Engineer: The target is a putative lactoylglutathione lyase from Actinomycetota.

Target sequence: MVVSDMAAALAFYRRLGLEFGEDFGGHVEAELPGGFRLTLDSEANIHSFHPDFPKQLNGKTGRIGLAFRCESAAEVDSMFEDLVGAGYHGELKPFDAFWGQRYASVQDPDGNGVDLYAPLD

Starting minibinder: GRKLYIQIYFNYGDPDIDYHLFLHPGPDKNTAKVIFGVIRSISDDTVEVSATFFDAVNGDLTFIDETTKTIPKLEAPILINELEERLR

Computed backbone of the complex, before any changes:
Amino acid sequence: MVVSDMAAALAFYRRLGLEFGEDFGGHVEAELPGGFRLTLDSEANIHSFHPDFPKQLNGKTGRIGLAFRCESAAEVDSMFEDLVGAGYHGELKPFDAFWGQRYASVQDPDGNGVDLYAPLD
Amino acid sequence: GRKLYIQIYFNYGDPDIDYHLFLHPGPDKNTAKVIFGVIRSISDDTVEVSATFFDAVNGDLTFIDETTKTIPKLEAPILINELEERLR
Repeated sequence: MVVSDMAAALAFYRRLGLEFGEDFGGHVEAELPGGFRLTLDSEANIHSFHPDFPKQLNGKTGRIGLAFRCESAAEVDSMFEDLVGAGYHGELKPFDAFWGQRYASVQDPDGNGVDLYAPLD
Repeated sequence: GRKLYIQIYFNYGDPDIDYHLFLHPGPDKNTAKVIFGVIRSISDDTVEVSATFFDAVNGDLTFIDETTKTIPKLEAPILINELEERLR
């Protein structure tokens, strides 16, 4: 994932429970279940290789989104309120979705969609 | 100490195909149960949902099972939720 402000991105994703390693010249990794990794790369680092890359971050050539499963429907609500209370954009307030989940959506600091969900009780 | 359950959803610019990757943590941090989902639009109202199930160990995938259904577009989130719940 390409980020415009590494410190802001790390602060956001740490609230969702991601744990990041060391920053190597604008490159940071989080460990995911199963031995996979999520990478964050700064726009400044990407600009040194491809000057047009950040202008395409808005998903004209492709899109990526994340969804975090909370432990309960109540945690969907509390995590949403924590993120909005910290100043992040709330896209969809928590609601009971017809497919059987408590569901909410926020945006990360770069405007990428991040969803929160849990099975309804 | 809570476990991290994460879904990564993406496309490659093709408006007819969406990808979903579900990572459900296993007993150890380096293990997971994985669903790789592909939702492909067949028509304005119909999609094909393909789901492949893997076990992951240190990023290495072992195939477990696969299912494919053609369903109304509005039913896709219901089916996807049911498939994810089967990992429990």

All structures and outcomes here come from computed predictions, not from measurements.

Is the Y5R, L61M mutant worth synthesizing for tighter binding?

Analyst: No, it is predicted to bind far worse. On the binder's first strand, R5 keeps the tyrosine's backbone hydrogen bond to target R69 but brings positive charges together, suggesting repulsion. Binder M61 rests on target F36, as leucine does.

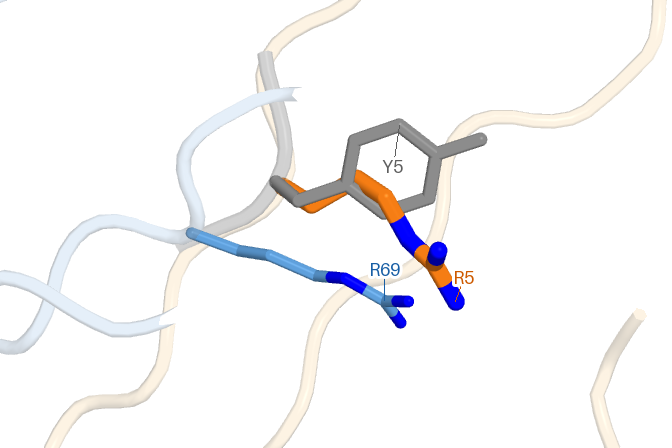
Y5R beside target R69, with the old side chain gray, the new one orange and target residues blue. The close-ups each come from a single predicted structure, whose polar contacts are dashed; the text follows the consensus of the predictions, so the two can differ.

Engineer: Is Q7Y with H24E favourable or unfavourable?

Analyst: Unfavourable, in the model. Binder Y7 keeps the glutamine's contacts with target A67, and position 24 stays peripheral. Binder I8, Y9 and P77 each lose a packing contact, though why is unclear.

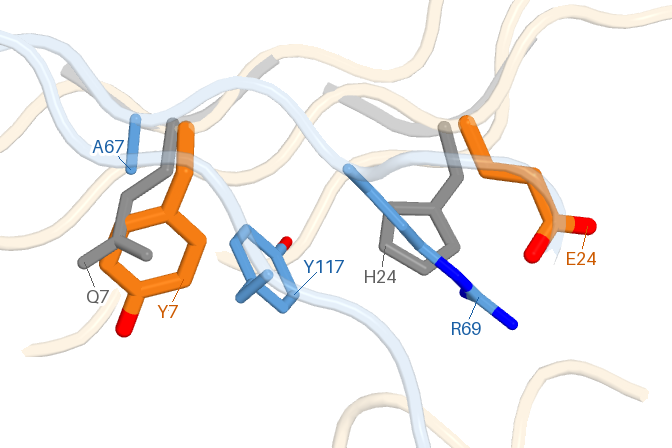
Q7Y and H24E with target A67, R69 and Y117.

Engineer: Would R2Y with K3I leave binding unaffected?

Analyst: No, predicted binding drops sharply, and the binder cannot be placed reliably. Its R2, in the opening loop, forms salt bridges with target E71 and E75, which tyrosine cannot replace. That may matter more than losing K3, which has no stable contact.

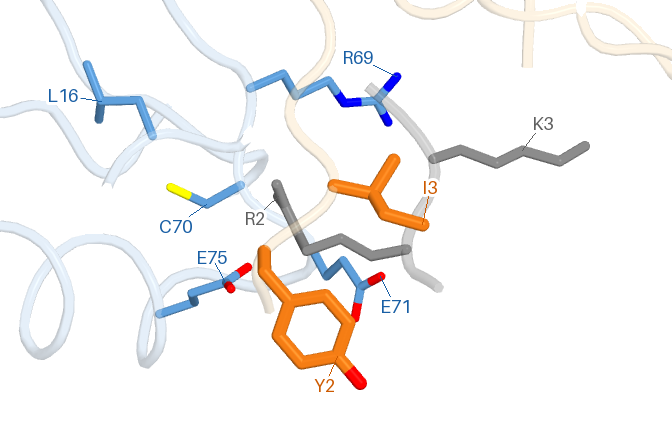
R2Y and K3I overlaid on the earlier pose, near target R69, E71 and E75.

Engineer: Should I make F10Y with E84A?

Analyst: No, expect weaker binding. Binder Y10 still lies against target I64, but alanine in the binder's helix gives up E84's hydrogen bond and packing with target Y117, a plausible cost.

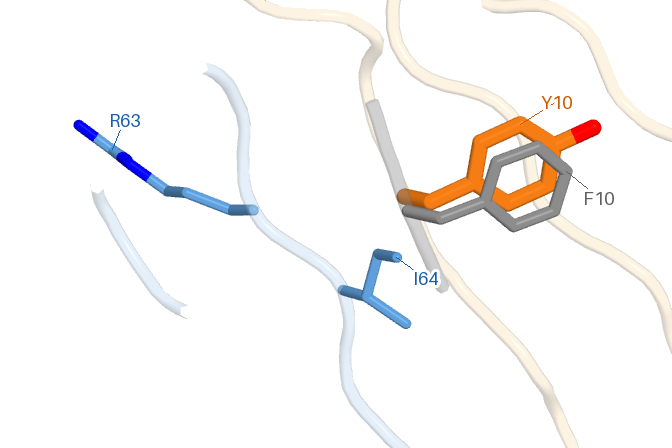
F10Y beside target R63 and I64.

Engineer: How would you class Y5E with E84S?

Analyst: As unfavourable, by prediction. Binder E5 keeps the tyrosine's contacts with target R69 but forms no salt bridge, despite the opposite charge. Binder S84 only grazes target Y117, probably being too short.

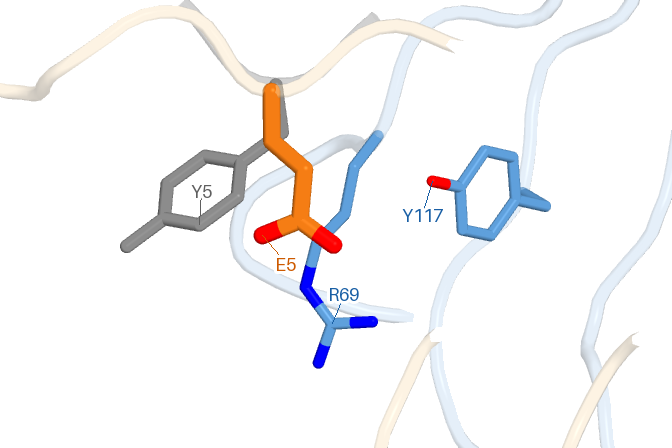
Y5E with target R69 and Y117.

Engineer: Is binding indifferent to R2S with K29Y?

Analyst: No, computed binding falls steeply, leaving no dependable pose. Serine removes the charge that binder R2 offers target E71 and E75. Binder K29 meets target G34 through its loop backbone, so the tyrosine's role is harder to judge.

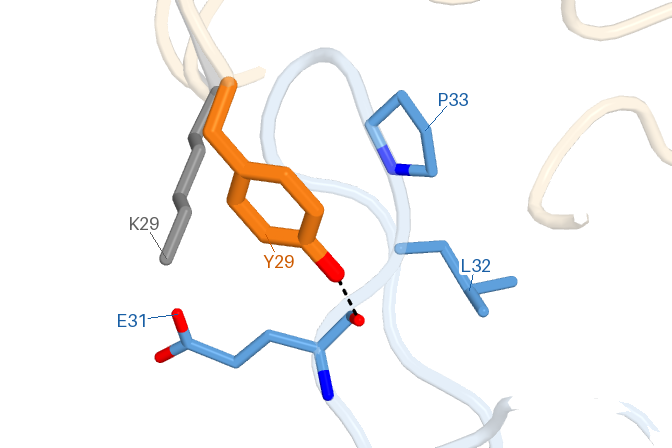
K29Y near target E31, L32 and P33.

Engineer: Is H24F with E84D worth making?

Analyst: No, it is predicted to bind worse. Binder F24 loses the histidine's faint contacts, while D84 keeps its hold on target Y117 and adds a salt bridge to target R69. These contacts do not explain the decline.

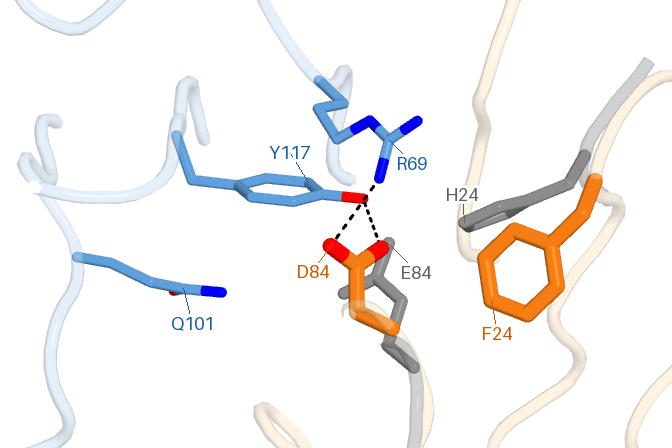
E84D and H24F with target R69, Q101 and Y117.

Engineer: Do A32E and A56F help or hurt?

Analyst: They hurt badly in the prediction, and the binder's position becomes uncertain. These strand alanines sit against target P33 and F36, respectively. Charge or bulk may be hard to fit into that nonpolar patch.

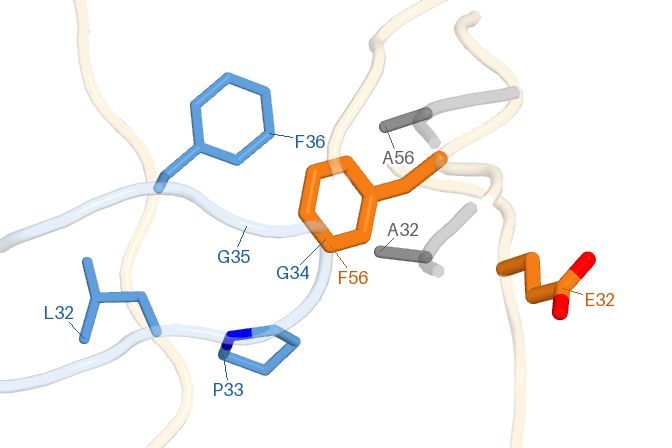
A56F and A32E overlaid on the earlier pose, near target L32, P33 and F36.

Engineer: Would A32I with R88Y leave binding unchanged?

Analyst: No, a large drop is predicted, without a trustworthy pose. Isoleucine may crowd target P33, where alanine fits. Removing the binder's terminal R88 should ease repulsion from target R69, but no net benefit appears.

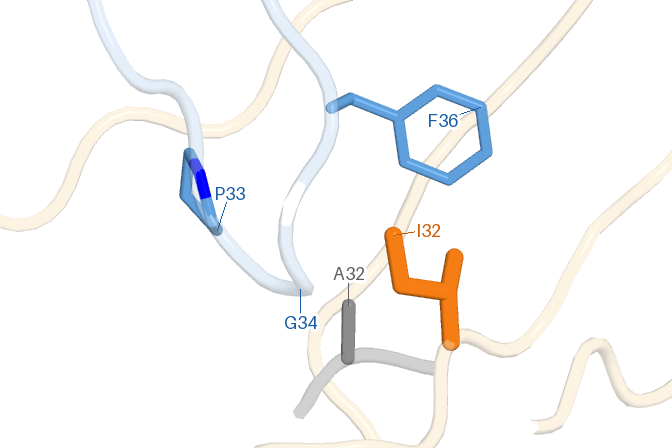
A32I near target P33, G34 and F36.

Engineer: Does L23Y with P25E merit synthesis?

Analyst: No, modelled binding is much weaker, and no convincing complex forms. On the binder's second strand, L23 nestles against target L32, P33 and F36, and P25 against target P33. Polar groups probably suit this greasy surface poorly.

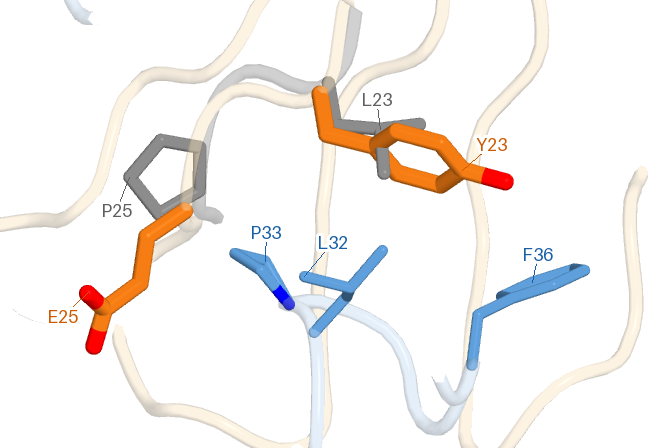
L23Y and P25E near target L32, P33 and F36.

Engineer: Is G37A with G59L favourable or unfavourable?

Analyst: Favourable, by prediction, so it becomes the working design. Binder L59 keeps the glycine's loop hydrogen bond to target G34 and adds packing on target G35 and F36. Binder L21 also reaches that phenylalanine, while A56 leaves it. Extra nonpolar burial is a likely reason, although binder A37, with no stable target contact, could help indirectly.

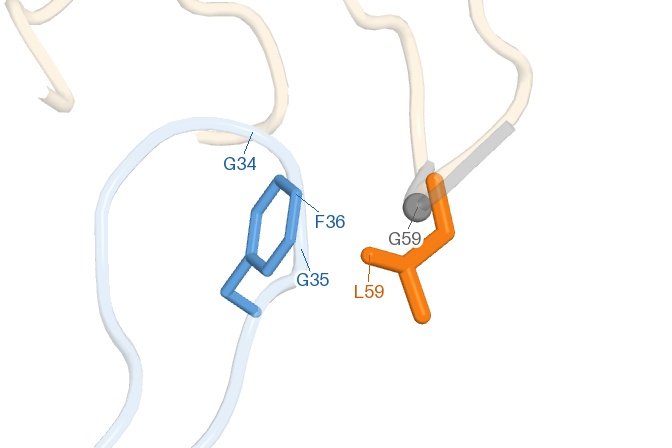
G59L beside target G34, G35 and F36.

Engineer: Would adding A32I and R88M make no difference?

Analyst: It would lower predicted binding sharply. Binder I32 extends beyond target P33 to G34 and F36, and M88 replaces a like charge with packing on target R69. Yet binder L4 loses target L18 and F68, and binder L21 loses target F36. Bulk at position 32 may wedge the surfaces apart.

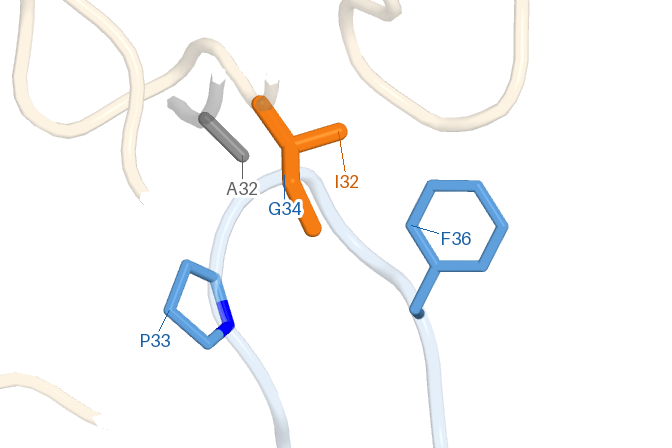
A32I beside target P33, G34 and F36.

Engineer: Is Q7M with F10W worth synthesizing?

Analyst: Likely yes; predicted binding improves, and both substitutions join the working design. These first-strand positions keep their partners, target A67 and I64, while binder E84 and E85 lose salt bridges to target R69. Better nonpolar fit is possible, but the contacts do not establish it.

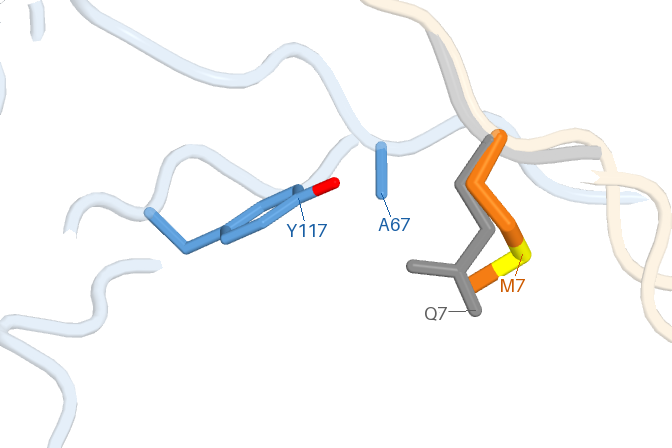
Q7M with target A67 and Y117.

Engineer: Which way do G13S and N30L move binding?

Analyst: Far downward, in the model. Binder position 13 loses its slight touch on target G62, and position 30 still just brushes target G34 and G35. The contacts offer little explanation, though glycine and asparagine often support tight loop turns.

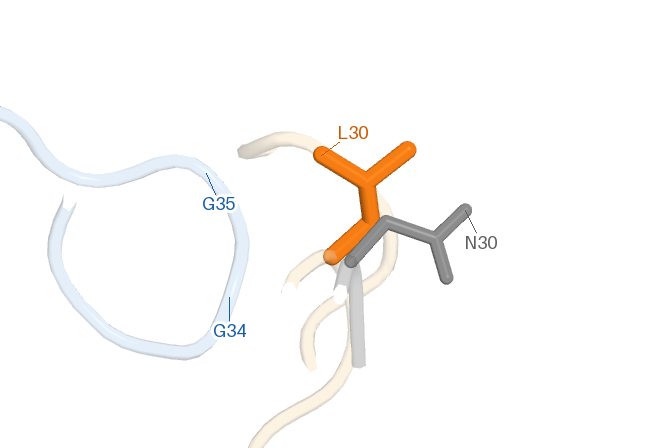
N30L near target G34 and G35.

Engineer: Is binding unaffected by M7W with L74K?

Analyst: No, it is predicted to rise, and this becomes the working design. Binder W7 keeps the backbone bond to target A67 but shifts its packing to target Y117, also hydrogen bonding to it. Tryptophan's broad ring and NH seem suited to that tyrosine. Helix position 74 only skims target F98 either way, though its contribution cannot be separated.

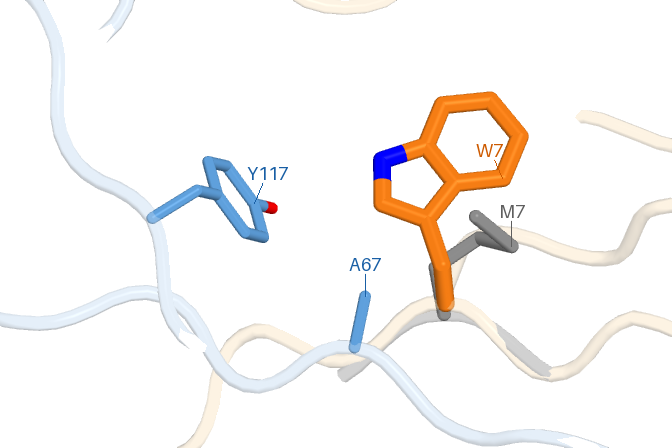
M7W with target A67 and Y117.

Engineer: Should I synthesize I6V with L61V?

Analyst: No, weaker binding is expected. Both strand side chains shrink: binder V6 still meets target F68, but V61 no longer reaches target F36, probably leaving it less covered.

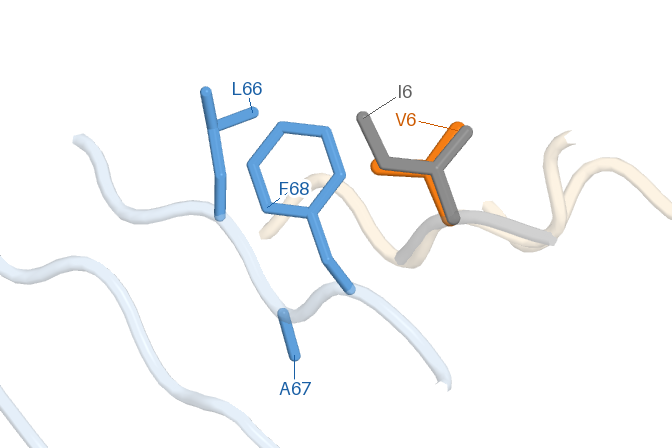
I6V beside target L66, A67 and F68.

Engineer: Is W7Y with L59G favourable or unfavourable?

Analyst: Strongly unfavourable, as modelled. Binder Y7 packs against target A67 and Y117 but lacks tryptophan's hydrogen bond to the latter. Glycine removes the leucine's cover of target G35 and F36, and binder L21 and V34 lose that phenylalanine too. Either substitution could be responsible.

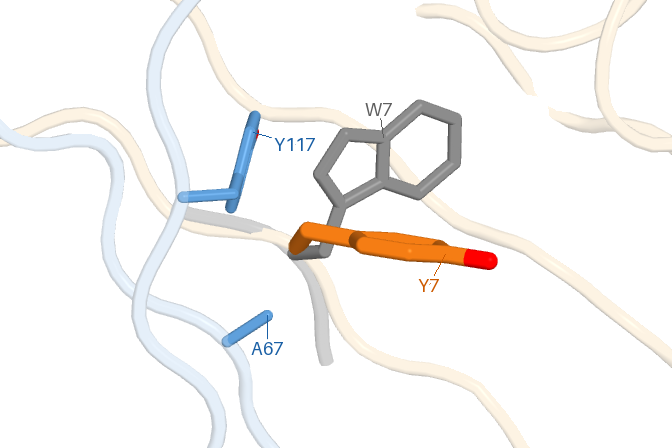
W7Y with target A67 and Y117.

Engineer: Would W7Y with N11Y leave binding as it is?

Analyst: No, predicted binding falls heavily, with no reliable pose. Besides replacing the tryptophan beside target Y117, this removes the binder N11 side chain, which hydrogen bonds to the backbone of target R63. That may loosen the end of the paired strand.

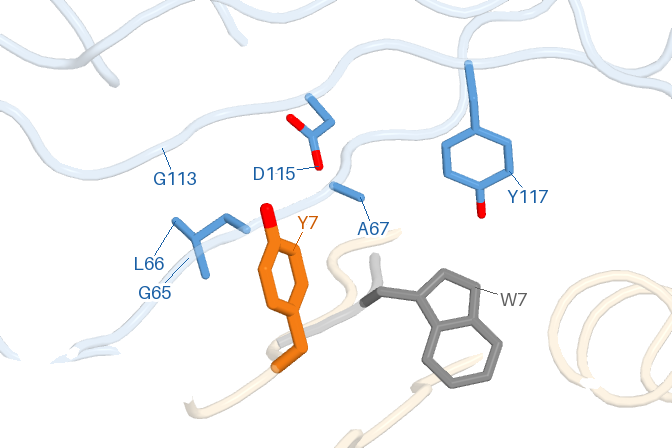
W7Y overlaid on the earlier pose, near target A67, D115 and Y117.

Engineer: Which design comes out best?

Analyst: The one carrying Q7W, F10W, G37A, G59L and L74K. It is predicted to bind far better than the start, with a confidently modelled interface.

Final sequence: GRKLYIWIYWNYGDPDIDYHLFLHPGPDKNTAKVIFAVIRSISDDTVEVSATFFDAVNLDLTFIDETTKTIPKKEAPILINELEERLR

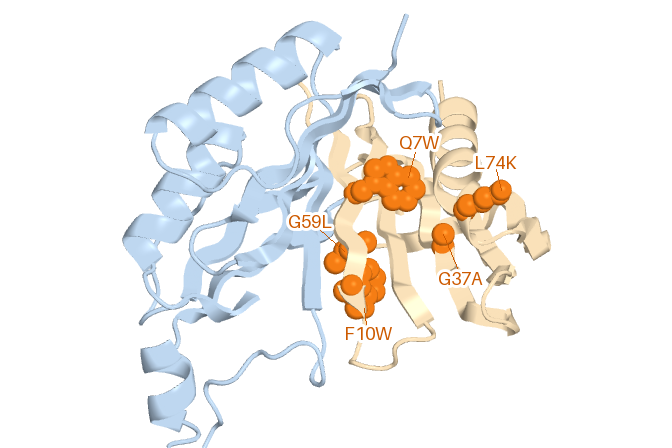
The final complex, with the target pale blue, the binder pale orange and side chains that differ from the start as orange spheres.

Engineer: So what does this target want from a binder?

Analyst: The predictions favour a strand whose positions 5, 7, 9 and 11 pair with the backbone of target R69, A67, G65 and R63. Along it, they favour binder Y5, tryptophans at 7 and 10, and N11, with nonpolar L4, I6 and I8 covering target F68, L66 and I64.

Around target P33 and F36, they favour leucines at binder 23, 59 and 61, proline at 25 and a small alanine at 32. Binder R2 supplies positive charge for target E71 and E75. In the binder's helix, P77 and I78 cover target W99, N81 hydrogen bonds to target Q101, and E84 reaches target Y117.

The models discourage positive charge at binder position 5, tyrosine at 7, bulk at 32, polar groups in the nonpolar patch, and losing R2 or shortening E84. Every mutant pairs two substitutions, so these individual preferences remain inferences.